# Substitutions in an antibody Fv against a Streptomyces carrier domain-containing protein

Target sequence: MSAEVSAPSAPQASAPQPSAPAVITLGTVRELLSDRKIFPGVPDDLGDDSELVLDSLGLVWLLHVVEERYGLVVEPGDDDIANLTSLRRLTEFLSASAAGATDGGDRVDR

Starting Fv: VH: EVQLQQSGADLVKPGASVKLSCTASGFTFNYVYFHWVKQRPEQGLEWIGRILQVFDSTKYDPKFQGKATITTDTSSNTAYLQLSSLTSEDTAVYYCASRNLGFSRVMRYWGQGTSVTVSS VL: DIQMTQSPASLSASVGETVTITCRASGNIRNFLAWYQQKQGKSPQLLVYSASKLADGVPSRFSGSGSGTQYSLKINSLQPEDFGSYYCQHYYRAPYTFGGGTKLEIK

The target is a carrier domain-containing protein from Streptomyces. The site combines a helical stretch from Ser56 to Glu68, largely hydrophobic but ending in glutamates, with a loop carrying Gly71, Val73 and Glu75. Initially, the heavy chain covers the helical stretch and reaches Glu75, while the light chain meets the loop and the tail around Ala101.

Antibody residues carry H: or L: and are numbered sequentially along each chain; target residues have no prefix. All structures and outcomes here are computed predictions, not laboratory measurements. Each design modifies the working design, meaning the best so far.

## H:R108K

H:Arg108, in CDR-H3, has no stable contact with the target. Next to the starting Fv, the H:R108K variant is predicted to bind better, and it becomes the working design.

The lysine makes no lasting contact either, but H:Phe103 now packs against Glu75 and Pro76, and H:Arg105 against Val73. The H:Arg105 salt bridge to Glu75 and the L:Arg30 packing on Ala101 disappear. The benefit is probably indirect, through how the loop settles.

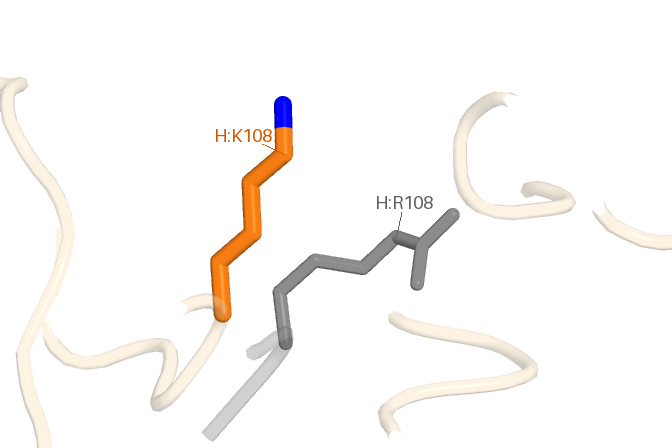
H:R108K, with the old side chain gray and the new one orange; target residues, blue in these close-ups, are too distant to appear. The close-ups each come from a single predicted structure, whose polar contacts are dashed; the discussion ignores those that don't recur across predictions.

## H:Q53P + L:R93L + L:Y96W

L:Arg93, in CDR-L3, hydrogen-bonds to the Gly71 backbone, while H:Gln53 in CDR-H2 and L:Tyr96 in CDR-L3 do not engage the target. The sequence containing these substitutions is predicted to bind more tightly, and all three are carried forward.

L:Leu93 packs against Glu67, Gly71 and Val73; the proline and tryptophan make no steady contact. H:Tyr33 and H:Ser57 gain hydrogen bonds to His64, and H:Arg50 a salt bridge to Glu68, while H:Phe103 leaves Glu75. Leucine plausibly suits the nonpolar surface around Val73, but no single substitution can take the credit.

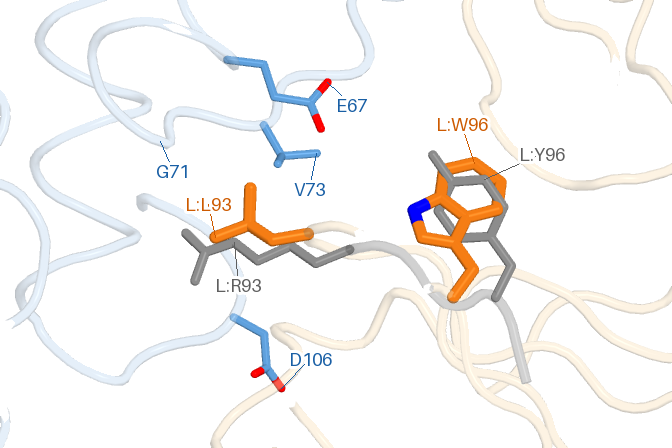
L:R93L and L:Y96W, shown with Glu67, Gly71, Val73 and Asp106.

## H:R105H

H:Arg105, in CDR-H3, forms a salt bridge with Glu67, packs against Val73 and Glu75, and makes a backbone hydrogen bond with Glu75. Predicted binding after H:R105H is much weaker, so arginine stays.

Histidine manages only a hydrogen bond to Glu67. H:Ser104 picks up Glu75, and L:Arg30 loses its hydrogen bond to the Ala101 backbone. Shorter and mostly uncharged, histidine seems unable to span this acidic patch.

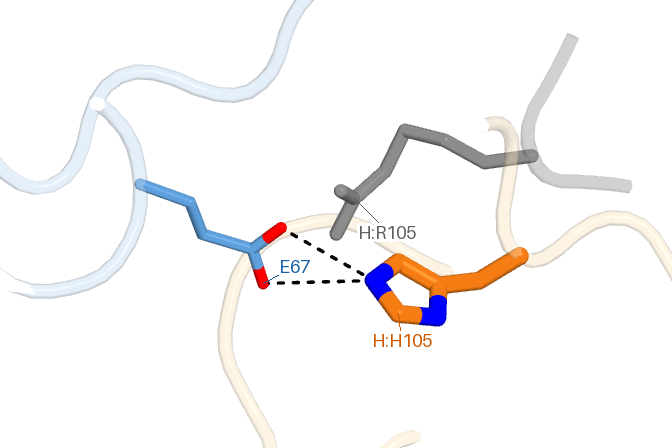
H:R105H beside Glu67, with the old binder laid onto the new pose.

## H:F55W

H:Phe55, in CDR-H2, rests against Leu57, Val60 and Trp61. Next to the working design, the H:F55W variant is predicted to bind far worse and is dropped.

The pose moves, and tryptophan contacts Ser9, Trp61, Val65 and Glu68. H:Ser104 and L:Ser50 gain hydrogen bonds to Glu75, but H:Tyr31 loses Ser56, H:Ser57 loses His64 and H:Phe103 loses Leu63. The larger ring apparently cannot take phenylalanine's place beside Leu57 and Val60.

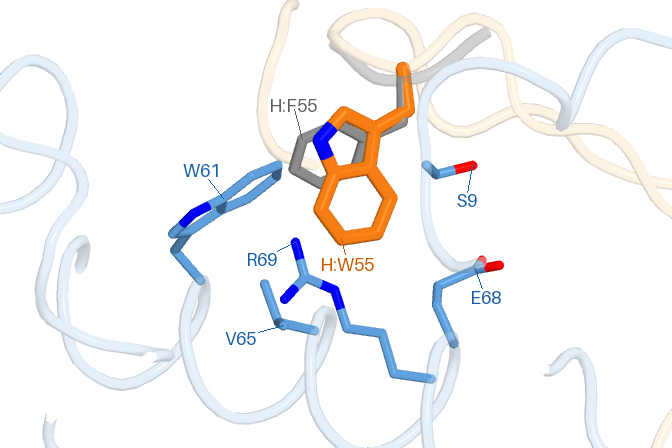
H:F55W with Ser9, Trp61, Val65, Glu68 and Arg69, the old binder laid onto the new pose.

## L:N31R

L:Asn31, in CDR-L1, has no persistent target contact in the working design. The sequence containing L:N31R is expected to bind about as tightly, and asparagine stays.

Arginine also finds no steady partner, which probably explains why the added charge makes little difference.

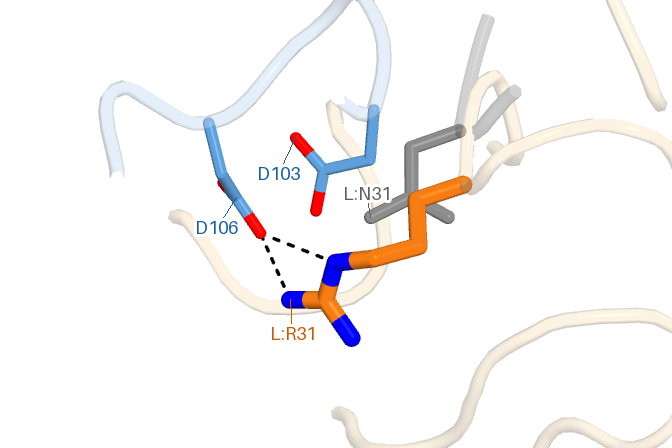
L:N31R, shown with Asp103 and Asp106.

## H:M107L

H:Met107, in CDR-H3, does not engage the target. Predicted binding after H:M107L is stronger, and this becomes the working design.

Leucine stays out of contact too, so the interface offers no explanation. A branched, less flexible side chain might support the loop from within the antibody.

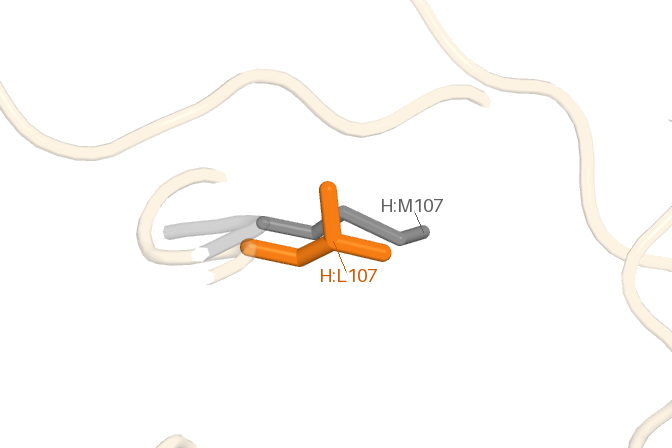
H:M107L, with no target residue near enough to be drawn.

## L:Y91E

L:Tyr91, in CDR-L3, only grazes Glu75. Next to the working design, the L:Y91E variant is predicted to bind far worse and is set aside.

Glutamate makes no stable contact. H:Arg105 stops packing against Glu75, while H:Phe55 gains His64. Tyrosine may help organize this part of the interface, although its faint contact hardly explains so large a loss.

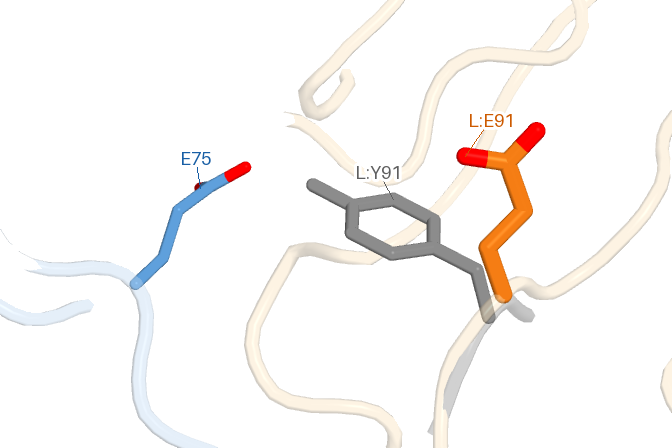
L:Y91E, shown with Glu75.

## L:L93F

L:Leu93 lies against Glu67, Gly71 and Val73. The sequence containing L:L93F is predicted to bind more loosely, so leucine remains.

The binder repositions, and phenylalanine keeps Gly71 and Val73 but loses Glu67. Both side chains are hydrophobic, which suggests that shape matters where the helix meets the loop.

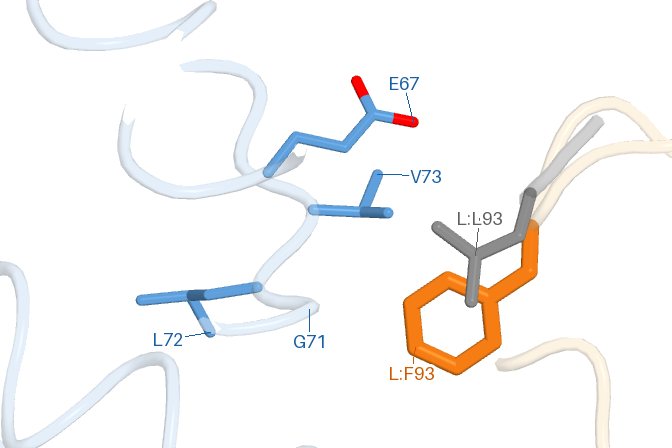
L:L93F with Glu67, Gly71, Leu72 and Val73.

## H:Y31T + L:R30G + L:L93S

H:Tyr31, in CDR-H1, packs against Ser56, Leu57 and Val60. L:Arg30, in CDR-L1, brushes Ser97, Gly100 and Ala101, and L:Leu93 covers Glu67, Gly71 and Val73. Predicted binding after these substitutions is weaker, and none is kept.

In an altered pose, threonine just reaches Leu57 and Val60, while glycine and serine hold no contact. Smaller side chains probably give up useful packing, though their separate costs are unknown.

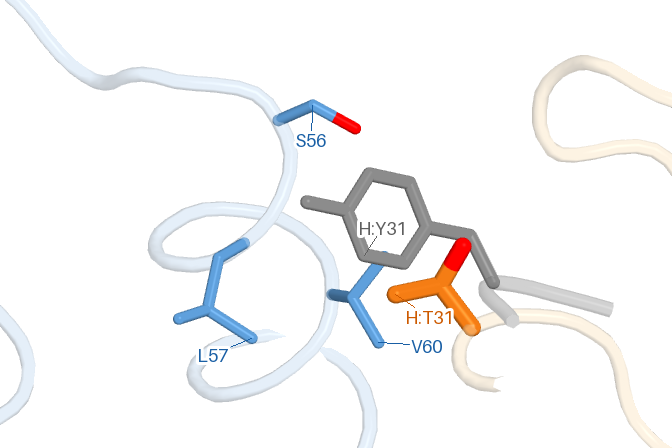
H:Y31T with Ser56, Leu57 and Val60.

## L:R30N

L:Arg30 makes only glancing contact with Ser97, Gly100 and Ala101. Next to the working design, the L:R30N variant is predicted to bind about equally well and is not adopted.

The pose changes, and asparagine lightly touches Ala101 and Gly104. This edge of the site seems to need little from the positive charge.

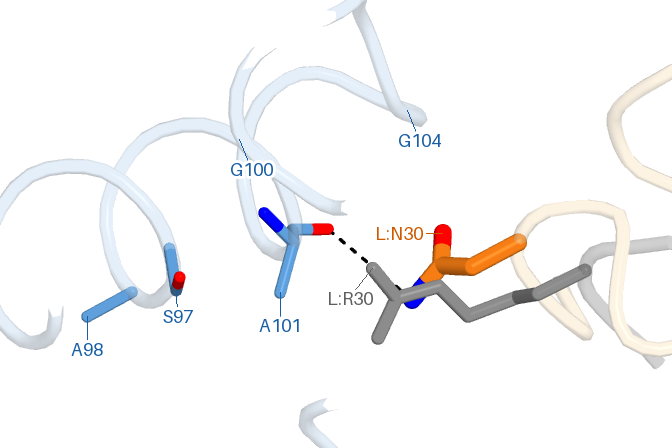
L:R30N with Ser97, Ala98, Gly100, Ala101 and Gly104.

## H:Y33N + H:F55I + H:S104Y

H:Tyr33, in CDR-H1, hydrogen-bonds to His64; H:Phe55 packs against Leu57, Val60 and Trp61; and H:Ser104, in CDR-H3, skims Glu75. The sequence containing these substitutions is predicted to bind much more loosely and is dropped.

Asparagine preserves the His64 bond and the new tyrosine packs against Glu75, but the pose shifts and isoleucine lands on Trp61, His64 and Glu68. H:Phe29 gains Leu57 and Val60, and H:Val54 gains Trp61, while H:Tyr31 loses Ser56 and Val60, and H:Leu52 loses Val60. The resemblance to H:F55W suggests disturbed helix packing, without isolating isoleucine as the cause.

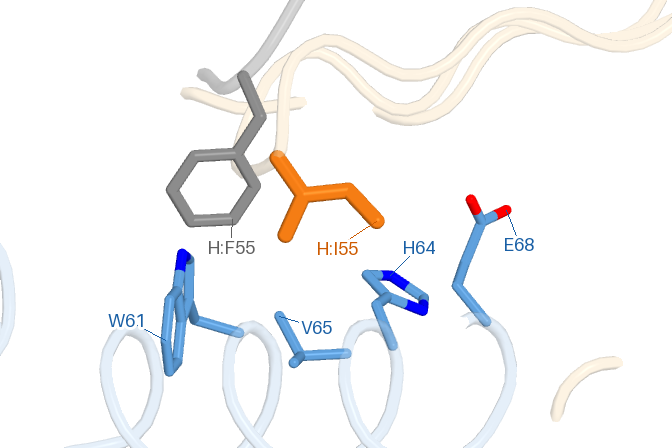
H:F55I with Trp61, His64, Val65 and Glu68, the old binder laid onto the new pose.

## L:Y91F

L:Tyr91 has just its marginal contact with Glu75. Predicted binding after L:Y91F is much weaker, so tyrosine stays.

Phenylalanine grazes Glu75 in the same way, leaving the loss unexplained by contacts. Since neither the ring alone nor a polar glutamate replaces tyrosine, the hydroxyl on its ring may have a structural role.

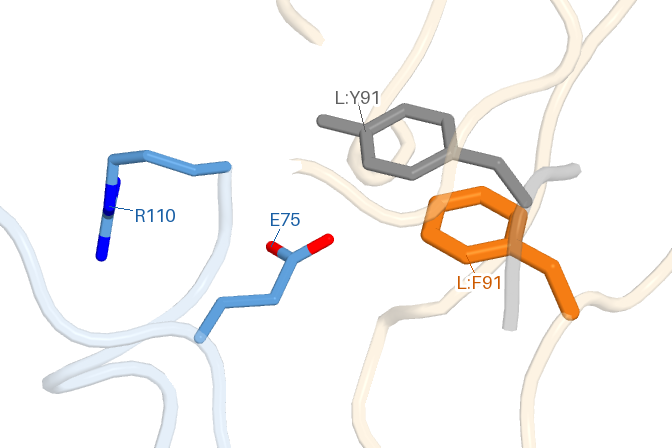
L:Y91F with Glu75 and Arg110.

## H:Y33L + H:K59M + L:Y92D

H:Tyr33 hydrogen-bonds to His64, H:Lys59 in CDR-H2 forms a salt bridge with Glu68, and L:Tyr92 in CDR-L3 packs against Val73. Next to the working design, this variant is predicted to bind far worse and is not kept.

No reliable pose emerges, so new contacts cannot be described. Leucine and methionine cannot reproduce the polar interactions, and aspartate is a poor chemical match for valine. Any of these could contribute.

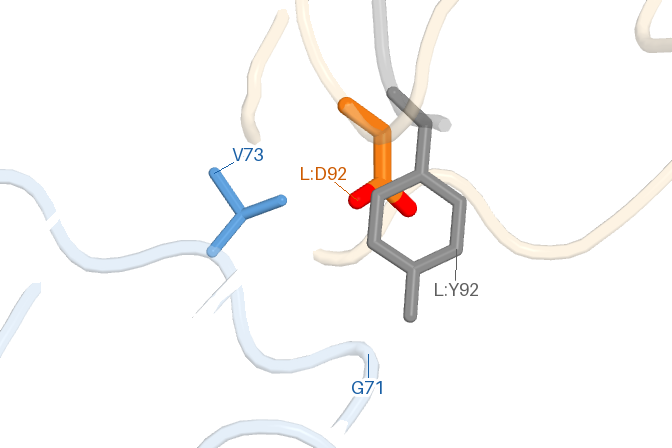
L:Y92D with Gly71 and Val73.

## H:F55Y

H:Phe55 sits on the hydrophobic patch of Leu57, Val60 and Trp61. The sequence containing H:F55Y is predicted to bind more loosely, and phenylalanine remains.

The binder shifts, tyrosine retains only Trp61, and H:Tyr31 loses Ser56 and Val60. Every replacement tried here loses Leu57 and Val60, suggesting a close fit to phenylalanine that even an added hydroxyl upsets.

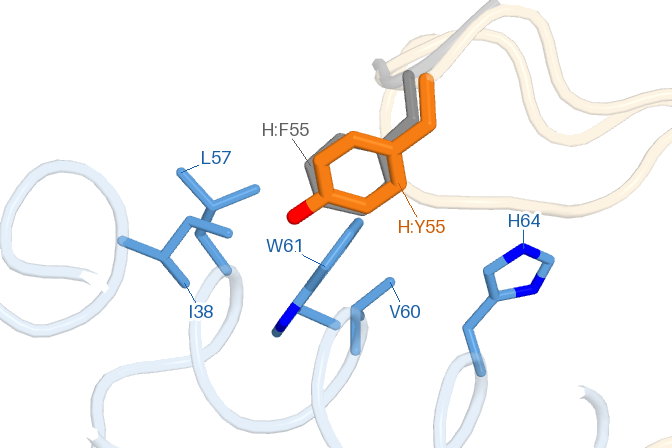
H:F55Y with Ile38, Leu57, Val60, Trp61 and His64.

## H:G102W

H:Gly102, in CDR-H3, has no steady target contact. Predicted binding after H:G102W is weaker, so glycine stays.

Tryptophan packs against Leu59, Val60, Leu63 and Ile81, but neighboring H:Phe103 loses Leu59, Val60 and Leu63. The new ring seems to compete for a surface already occupied, and losing glycine's flexibility may also strain the loop.

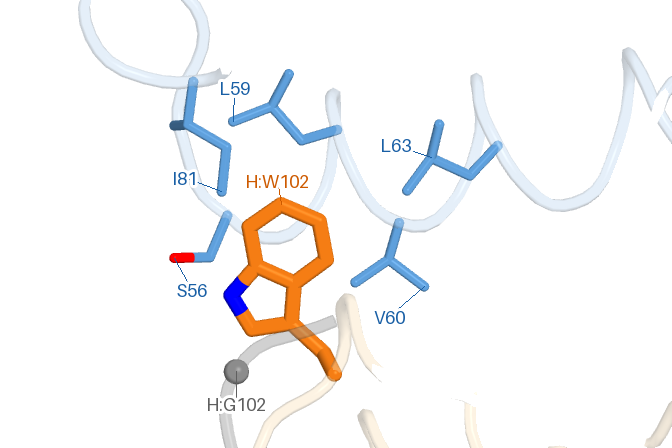
H:G102W with Ser56, Leu59, Val60, Leu63 and Ile81, the old binder laid onto the new pose.

## The final design

The best design carries H:Q53P + H:M107L + H:R108K + L:R93L + L:Y96W. It is predicted to bind far better than the starting Fv, with a confidently modelled interface.

Final sequence: VH: EVQLQQSGADLVKPGASVKLSCTASGFTFNYVYFHWVKQRPEQGLEWIGRILPVFDSTKYDPKFQGKATITTDTSSNTAYLQLSSLTSEDTAVYYCASRNLGFSRVLKYWGQGTSVTVSS VL: DIQMTQSPASLSASVGETVTITCRASGNIRNFLAWYQQKQGKSPQLLVYSASKLADGVPSRFSGSGSGTQYSLKINSLQPEDFGSYYCQHYYLAPWTFGGGTKLEIK

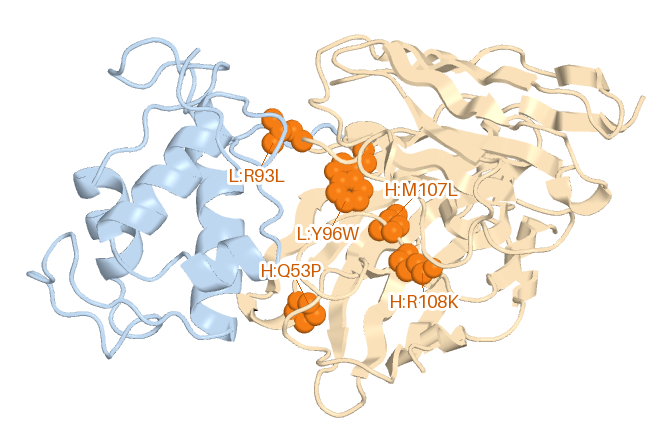
The whole final complex, with the target pale blue, the binder pale orange and side chains that differ from the start as orange spheres.

## What this target wants from a binder

The predictions favor closely fitted hydrophobic side chains along the helix: H:Phe55 against Leu57, Val60 and Trp61, and H:Phe103 against Leu59, Val60, Leu63, Pro76 and Ile81, flanked by H:Tyr31 and H:Leu52. Around Val73, the preferred design places the aromatic L:Phe32 and L:Tyr92 and the aliphatic L:Leu93.

The polar residues draw complementary partners. H:Arg105 supplies the length and charge to span Glu67 and Glu75, H:Arg50 and H:Lys59 pair with Glu68, and H:Tyr33 and H:Ser57 hydrogen-bond to His64. Of these, only H:Arg105 is tested alone.

Positions with little direct contact also count: the predictions favor H:Leu107, H:Lys108 and L:Tyr91, while L:Arg30 and L:Asn31 tolerate the single substitutions tried. They argue against replacing H:Phe55 or L:Leu93 with larger rings, exchanging H:Arg105 for histidine, shrinking several packing residues together, or crowding H:Phe103 with a bulky neighbor at H:Gly102.